# A nanobody against a bacterial DUF86 protein

Our target is a bacterial DUF86 domain-containing protein: MKKDRDYIMFLEDIFESAKNIEEYTRGFSEIKFCSNEQVNDAVMRRFEIIGEATKHIPVKIKRKYPKIAWKKMAGMRNVLIHEYFGVNKDKLWKTIKEDVPDLKNKVAKILKEIDKGNKAKKLI

Our starting nanobody is: QVQLQESGGGLVQAGGSLRLSCAVSGITFSLAIMYWYRQAPGKQRELVAIIYRDGSANYADSAKGRFTISRDNTKNTVYLQMDNLKPEDTAVYYCNALSGNKDYWGQGTQVTVSS

Computed backbone of the complex, before any changes:
Amino acid sequence: MKKDRDYIMFLEDIFESAKNIEEYTRGFSEIKFCSNEQVNDAVMRRFEIIGEATKHIPVKIKRKYPKIAWKKMAGMRNVLIHEYFGVNKDKLWKTIKEDVPDLKNKVAKILKEIDKGNKAKKLI
Amino acid sequence: QVQLQESGGGLVQAGGSLRLSCAVSGITFSLAIMYWYRQAPGKQRELVAIIYRDGSANYADSAKGRFTISRDNTKNTVYLQMDNLKPEDTAVYYCNALSGNKDYWGQGTQVTVSS
């Protein structure tokens, strides 16, 4: 079983990947996204990091933050890769616009809460 | 220094088989997600297959049923077994590793399938 501190690195991977997806798609329309194979590939690779990193988050942490759709994120590589290979990029685009910003913000909040907890311990 | 070295390409007749290898150094291979891409002349690079850390895999429709990606974490090597090759499979095949949110590419190996 991994130590509690190890999961923070995977949360950081999720946050960085979500941030990169937003950066890669900044200023894109759905039509431009669907026609740009390089951006599509870059985005899909970041979703694979999210899915893999989510598998390393301990169950007790997932239970503490139930507003995050952990099961959806852990399965993301298989669902989104299938849609990518099947050229159904409109489902991928909806995930980018609707789910990614929410995920990024929620994970950022978790990372900030962990940092505040560490500083409170040092003061005590 | 990270290095990805593809091998196993060559000339083969339609219906034949090839096995590509990619030896990886300079990263923790067991933690990398490994990919095979290909690029035919005048075309954009396309994803062929993915193998995850747990050994599970996904394939492009053009590769399903004919190609098999595998990994050997003790040899730091990813493989692409290509069976029932077609002229449309002619391309430079690239190995790619995704580790720590960074992409690492090999130089590619040529696969040529003659009719």
């Amino acid at each position: 079983m991994k130590k509690d501190r190890d999961y923070i690195m995977f949360l950081e991977d999720i946050f960085e990947s979500a941030k990169n997806i937003e950066e890669y798609t900044r200023g894109f329309s759905e039509i431009k996204f669907c026609s740009n194979e390089q951006v599509n590939d870059a985005v899909m690779r970041r979703f694979e990091i999210i899915g893999e990193a989510t598998k390393h988050i301990p169950v007790k942490i997932k239970r503490k933050y139930p507003k995050i759709a952990w099961k959806k994120m852990a399965g993301m590589r298989n669902v989104l890769i299938h849609e990518y290979f099947g050229v159904n990029k409109d489902k991928l685009w909806k995930t980018i616009k609707e789910d990614v910003p929410d995920l990024k913000n929620k994970v950022a909040k978790i990372l900030k809460e962990i940092d505040k907890g560490n500083k409170a311990k040092k003061l005590i | 220094q990270v290095q990805l070295q593809e091998s196993g390409g060559g000339l083969v007749q339609a219906g034949g088989s090839l096995r590509l290898s990619c030896a990886v150094s300079g990263i923790t291979f067991s933690l990398a997600i490994m990919y095979w891409y290909r690029q035919a002349p005048g075309k954009q690079r396309e994803l062929v297959a993915i193998i995850y850390r747990d050994g599970s895999a996904n394939y492009a429709d053009s590769a399903k049923g004919r190609f098999t990606i595998s990994r050997d974490n003790t040899k730091n090597t990813v493989y692409l077994q290509m069976d029932n090759l077609k002229p449309e499979d002619t391309a430079v095949y690239y190995c790619n590793a995704l580790s720590g949110n960074k992409d690492y590419w090999g130089q590619g190996t040529q696969v040529t399938v003659s009719s």

The site lies on the target's helices. It includes acidic residues (D13, E16, D41, E48, E52), basic ones (R45, R46, K55, R77) and hydrophobic ones (M44, I49, I81, Y84, F85). Numbering runs sequentially along each chain, without an antibody scheme.

Every structure and outcome here is a computational prediction, and none comes from an assay. Each round swaps binder residues in the parent, the best design so far, and is judged against it.

## CDR1 and CDR2

We begin with Y35G/N58R. The starting nanobody has no reliable pose, so neither old residue has contacts we can assign. The pair is disfavored by the calculation. The variant's placement is also uncertain, leaving no contacts to explain the result.

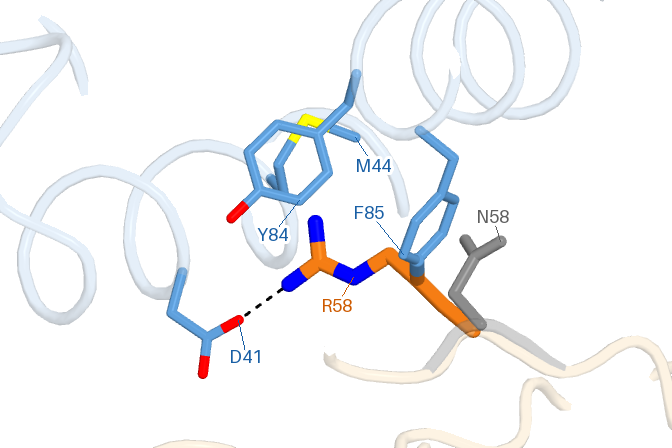
N58R near target D41, M44, Y84 and F85, with the old binder laid onto the new pose; old side chains are gray, new ones orange and target residues blue. The close-ups each come from a single predicted structure, whose polar contacts are dashed; the discussion ignores those that don't recur across predictions.

Round 2 tries Y35N/D54Y on the same unplaced parent. This is a predicted loss. Again no dependable pose emerges, and we cannot separate the swaps.

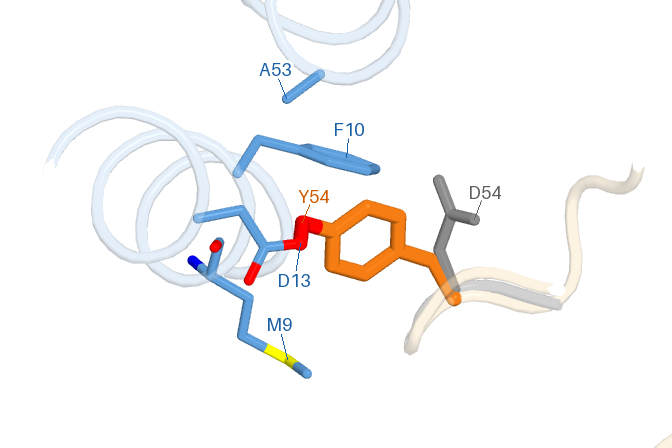
D54Y near target M9, F10, D13 and A53, with the old binder laid onto the new pose.

Round 3 is R53Y, at a CDR2 arginine with no assignable partners. It is predicted to be strongly beneficial and becomes the parent. A credible pose appears, in which Y53 lies against target E52 and H56 and makes a backbone hydrogen bond with E52. Perhaps an uncharged side chain settles here more easily than arginine.

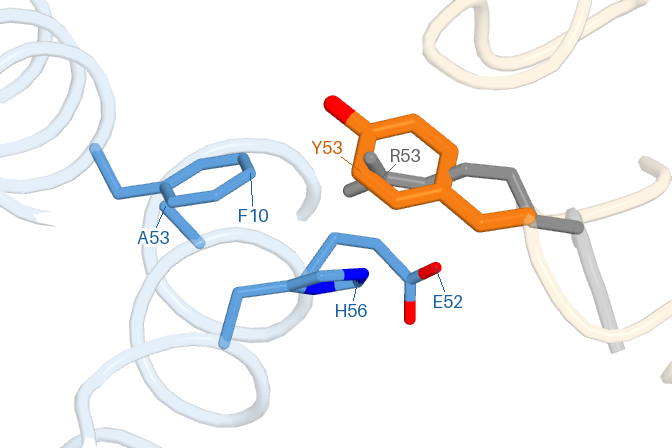
R53Y with target F10, E52, A53 and H56.

Round 4, Y52R/Y53V, replaces that tyrosine and its neighbor, Y52, which hydrogen-bonds to target E48 and touches E48, E52 and R77. The calculation favors the pair, and we carry both forward. R52 forms a salt bridge with E48, despite lying against the like-charged R77. V53 keeps contact with target E52, and binder D54 gains a salt bridge to target K55. Meanwhile, binder Y35 lets go of target E48, and binder I33 of target I49. The new charge pairs plausibly outweigh these losses, though neither swap can take sole credit.

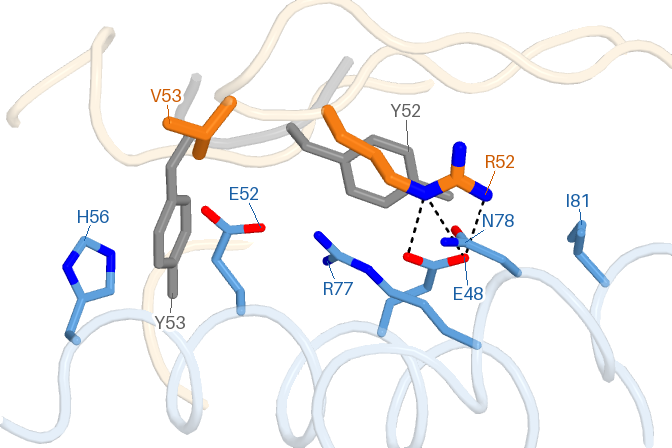
Y52R/Y53V with target E48, E52, H56, R77, N78 and I81.

## CDR3 and the loops facing target E48

Round 5 is L98I/N101S. L98 rests on target R45 and I49. N101 hydrogen-bonds to target D13, including its backbone, and to S17, while touching E16 and I49. The prediction is a loss. I98 keeps the same partners, but S101 makes only a backbone hydrogen bond with target R46. Serine may be too short, although the isoleucine could also contribute.

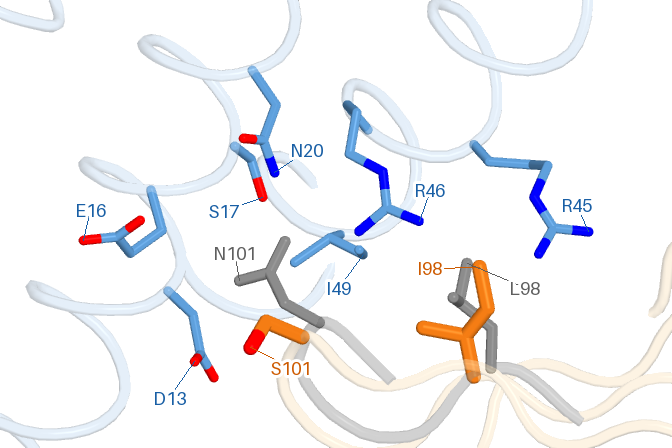
L98I/N101S with target D13, E16, S17, N20, R45, R46 and I49.

In round 6, I33V trims a CDR1 side chain that sits against target E48 and E52. The swap is predicted to be deleterious. Valine reaches only E52, suggesting that isoleucine's extra carbon supplies useful packing. Even glutamates offer a hydrocarbon stem to lean on.

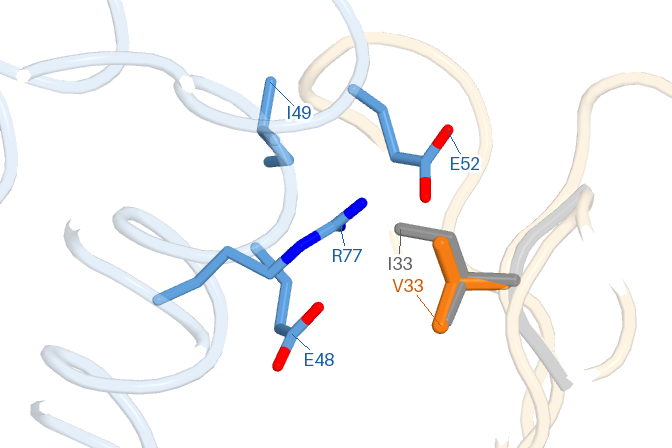
I33V with target E48, I49, E52 and R77.

Round 7, R52N, replaces the arginine that pairs with target E48 and sits beside R77. A large predicted loss follows. N52 merely grazes target E52 and R77, and a new hydrogen bond from binder N58 to R77 does not compensate. Short, neutral asparagine probably lacks both the reach and the charge to engage E48.

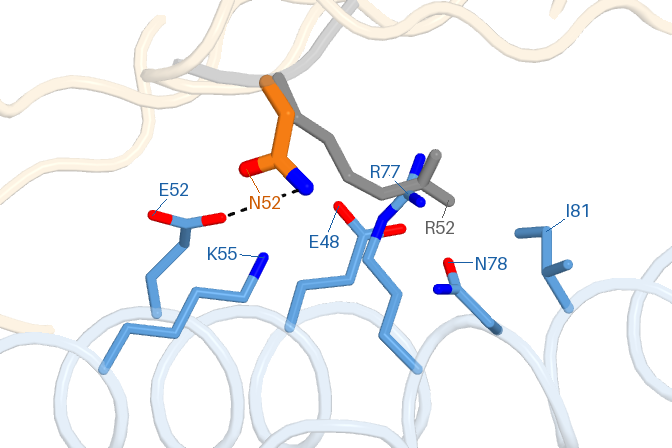
R52N with target E48, E52, K55, R77, N78 and I81.

Round 8 tries I33R/I50K. Both isoleucines touch target E48, and I33 also touches E52. The calculation strongly disfavors the pair, and the pose becomes unreliable. Positive charges might seem natural beside glutamates, but these may crowd binder R52 and target R77 while disrupting hydrophobic packing.

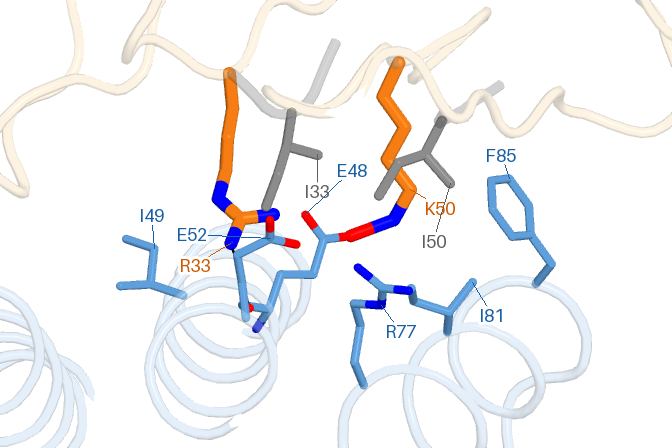
I33R/I50K with target E48, I49, E52, R77, I81 and F85.

Round 9 is N101T, at the asparagine bonded to target D13 and S17. It is predicted to be neutral, so the parent stays. Threonine touches target D13, E16 and I49, hydrogen-bonds to E16 and makes a backbone hydrogen bond with R46. Apparently one set of polar contacts can stand in for another here.

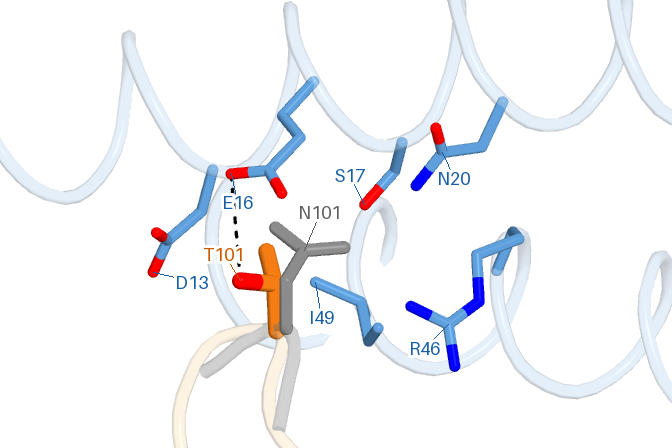
N101T with target D13, E16, S17, N20, R46 and I49.

Round 10 combines I50N/G100I. I50 leans on target E48, while G100 only brushes target D13 and I49. The result is a large predicted loss, with no trustworthy pose. Asparagine may weaken the packing at 50, or CDR3 may need glycine's small size and flexibility.

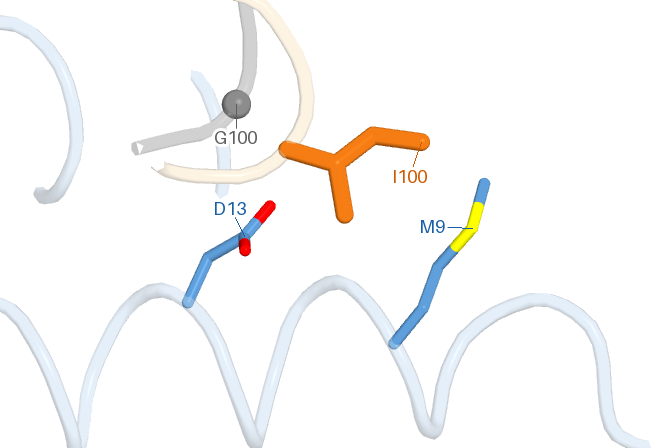
G100I with target M9 and D13.

## The surface around target R45 and E48

In round 11, Y35M/R52K changes the tyrosine resting on target R45 and the arginine paired with target E48. This is predicted to be strongly deleterious, and the binder can no longer be placed reliably. Lysine keeps the charge but lacks arginine's broad, flat tip, while methionine gives up the aromatic ring. Either could matter.

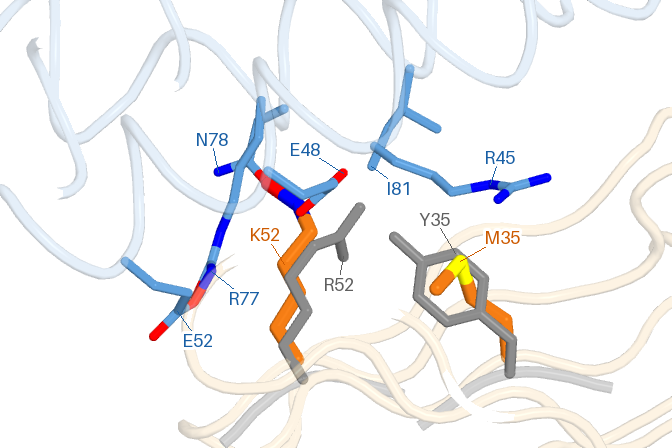
Y35M/R52K with target R45, E48, E52, R77, N78 and I81.

Round 12 is Y35S/Y59L. Y35 lies against target R45, and Y59 just skims target F85. The calculation disfavors this by a wide margin. L59 still skims F85, but S35 has no lasting target contact. Binder Y37 and N96 lose their hydrogen bonds to R45, and N101 loses its bond to the backbone of target D13, although binder D103 now rests against R45. The ring at 35 may help organize this whole patch.

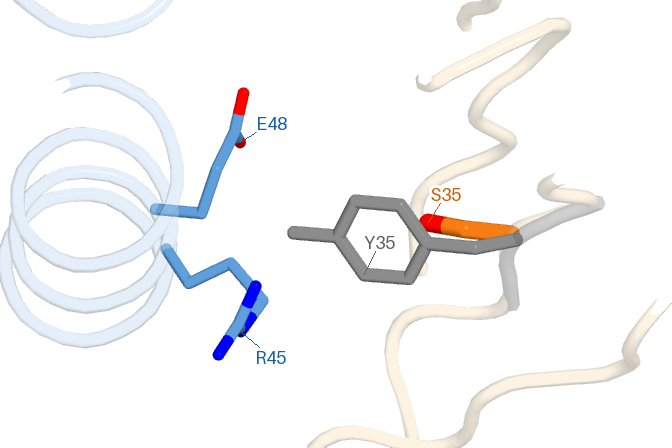
Y35S with target R45 and E48.

## CDR3 and the edges of the interface

Round 13 tries N58G/N101L. N58 touches target I81, and N101 bonds to target D13 and S17. We get a predicted loss. G58 leaves I81 and only grazes target F85. L101 touches target D13, E16 and I49, as threonine did, but makes no hydrogen bonds. Missing polar contacts at 101 or missing packing at 58 could be responsible.

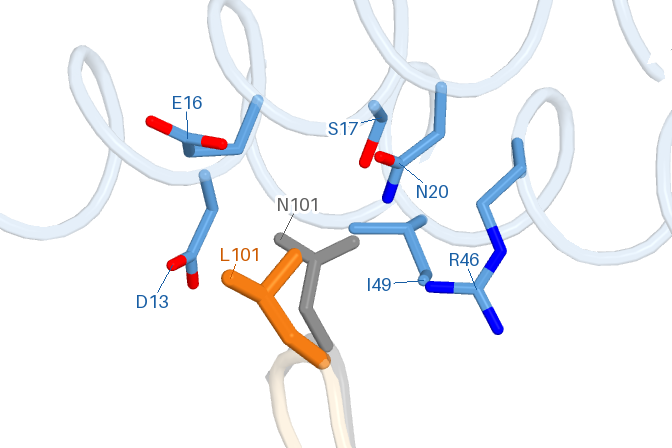
N101L with target D13, E16, S17, N20, R46 and I49.

Round 14 brings L31N/D103Q. L31 has only glancing contact with target H56, whereas D103 forms salt bridges with target R45 and R46. The pair is predicted to be strongly deleterious. N31 finds no steady partner, and Q103 touches and hydrogen-bonds to R45 without a charge to offer. Binder Y37 gains contact with R45, and N101 trades its bond to the D13 backbone for one to R46. The lost salt bridges are the likeliest cause, though L31N is not tested alone.

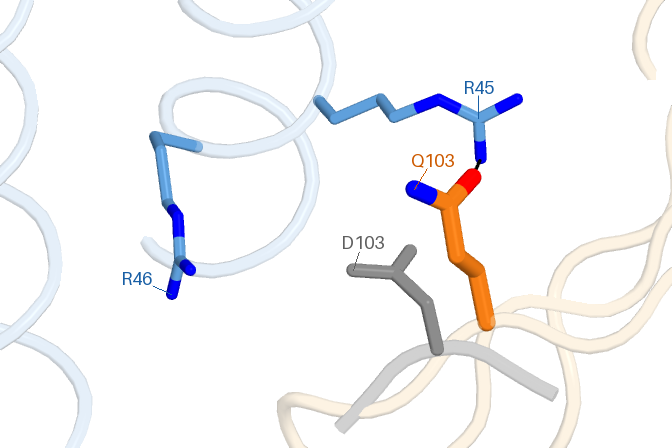
D103Q with target R45 and R46.

Round 15, R52I/G100L, alters the salt-bridge partner of target E48 and the glycine near target D13 and I49. The predicted loss is large, and no reliable pose remains. Isoleucine cannot pair with E48, and leucine may crowd CDR3, so both are suspects.

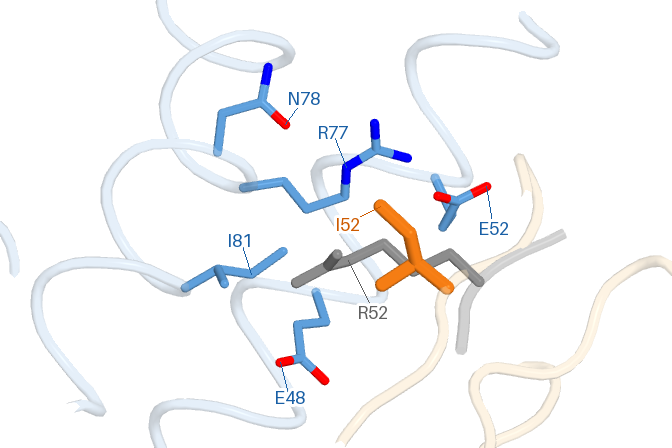
R52I with target E48, E52, R77, N78 and I81.

Round 16 is N58V/L98W. N58 sits against target I81, and L98 against target R45 and I49. The calculation strongly disfavors it and cannot place the binder with confidence. Tryptophan may be too bulky for leucine's space, but valine's share is unknown.

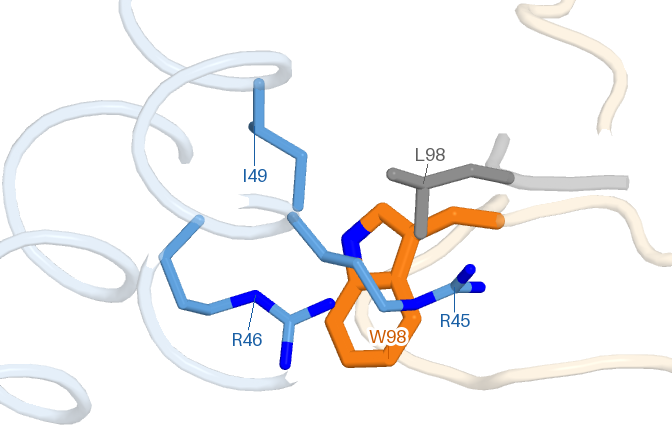
L98W with target R45, R46 and I49, the variant laid onto the earlier design's pose.

Round 17 tries Y35F/N101Q. Y35 rests on target R45, while N101 bonds to target D13 and S17 and touches E16 and I49. This is a predicted gain, and both swaps are kept. F35 contacts target M44 as well as R45. Q101 no longer touches I49 or bonds to the D13 side chain, but it retains E16, S17 and the D13 backbone and adds a hydrogen bond to target R46. A less polar ring may suit methionine, and a longer amide may span these partners better; we cannot divide the credit.

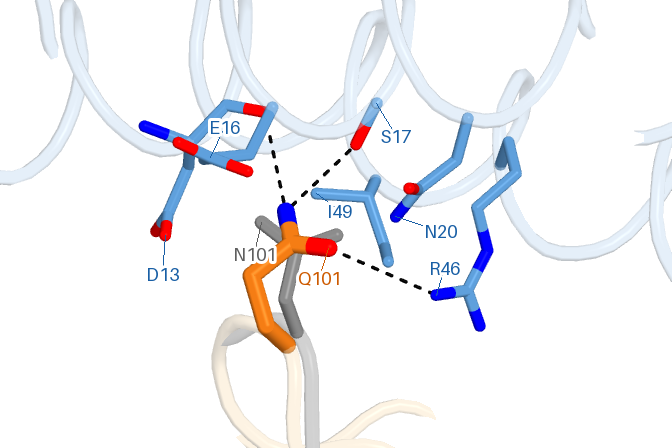
N101Q with target D13, E16, S17, N20, R46 and I49.

## The whole interface

The best design carries Y35F/Y52R/R53V/N101Q. It has a confidently modelled interface and is a large predicted gain over the start.

Its sequence is: QVQLQESGGGLVQAGGSLRLSCAVSGITFSLAIMFWYRQAPGKQRELVAIIRVDGSANYADSAKGRFTISRDNTKNTVYLQMDNLKPEDTAVYYCNALSGQKDYWGQGTQVTVSS

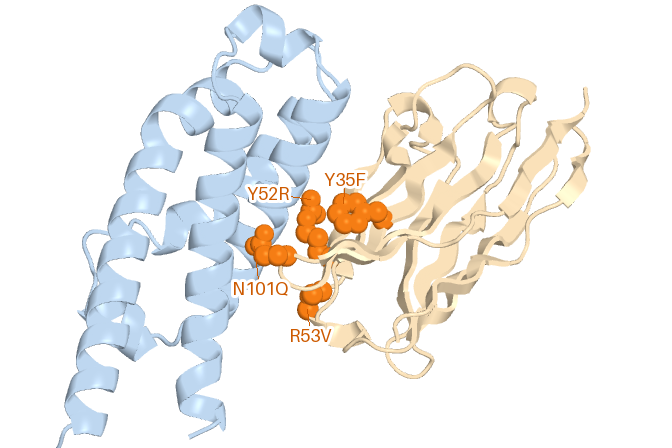
The final complex, with the target pale blue, the binder pale orange and side chains that differ from the start as orange spheres.

What does this target want? The predictions favor well-placed charges: binder R52 against target E48, D54 against K55, and D103 against R45 and R46. Around target R45, they favor an aromatic ring at binder 35 and leucine at 98, with hydrogen bonds from binder Y37 and N96.

They also favor isoleucines at binder 33 and 50 beside target E48, an uncharged residue at 53, and a polar side chain at 101 that reaches the target's D13–S17 stretch. Binder L47, N58 and A60 cover the target's hydrophobic patch of I81, Y84 and F85.

The clearest things to avoid are shortening I33 and replacing R52 with a small neutral residue. On the weaker evidence of paired swaps, the predictions also discourage removing the ring at 35, charging 33 and 50, adding bulk at 98 or 100, and neutralizing D103.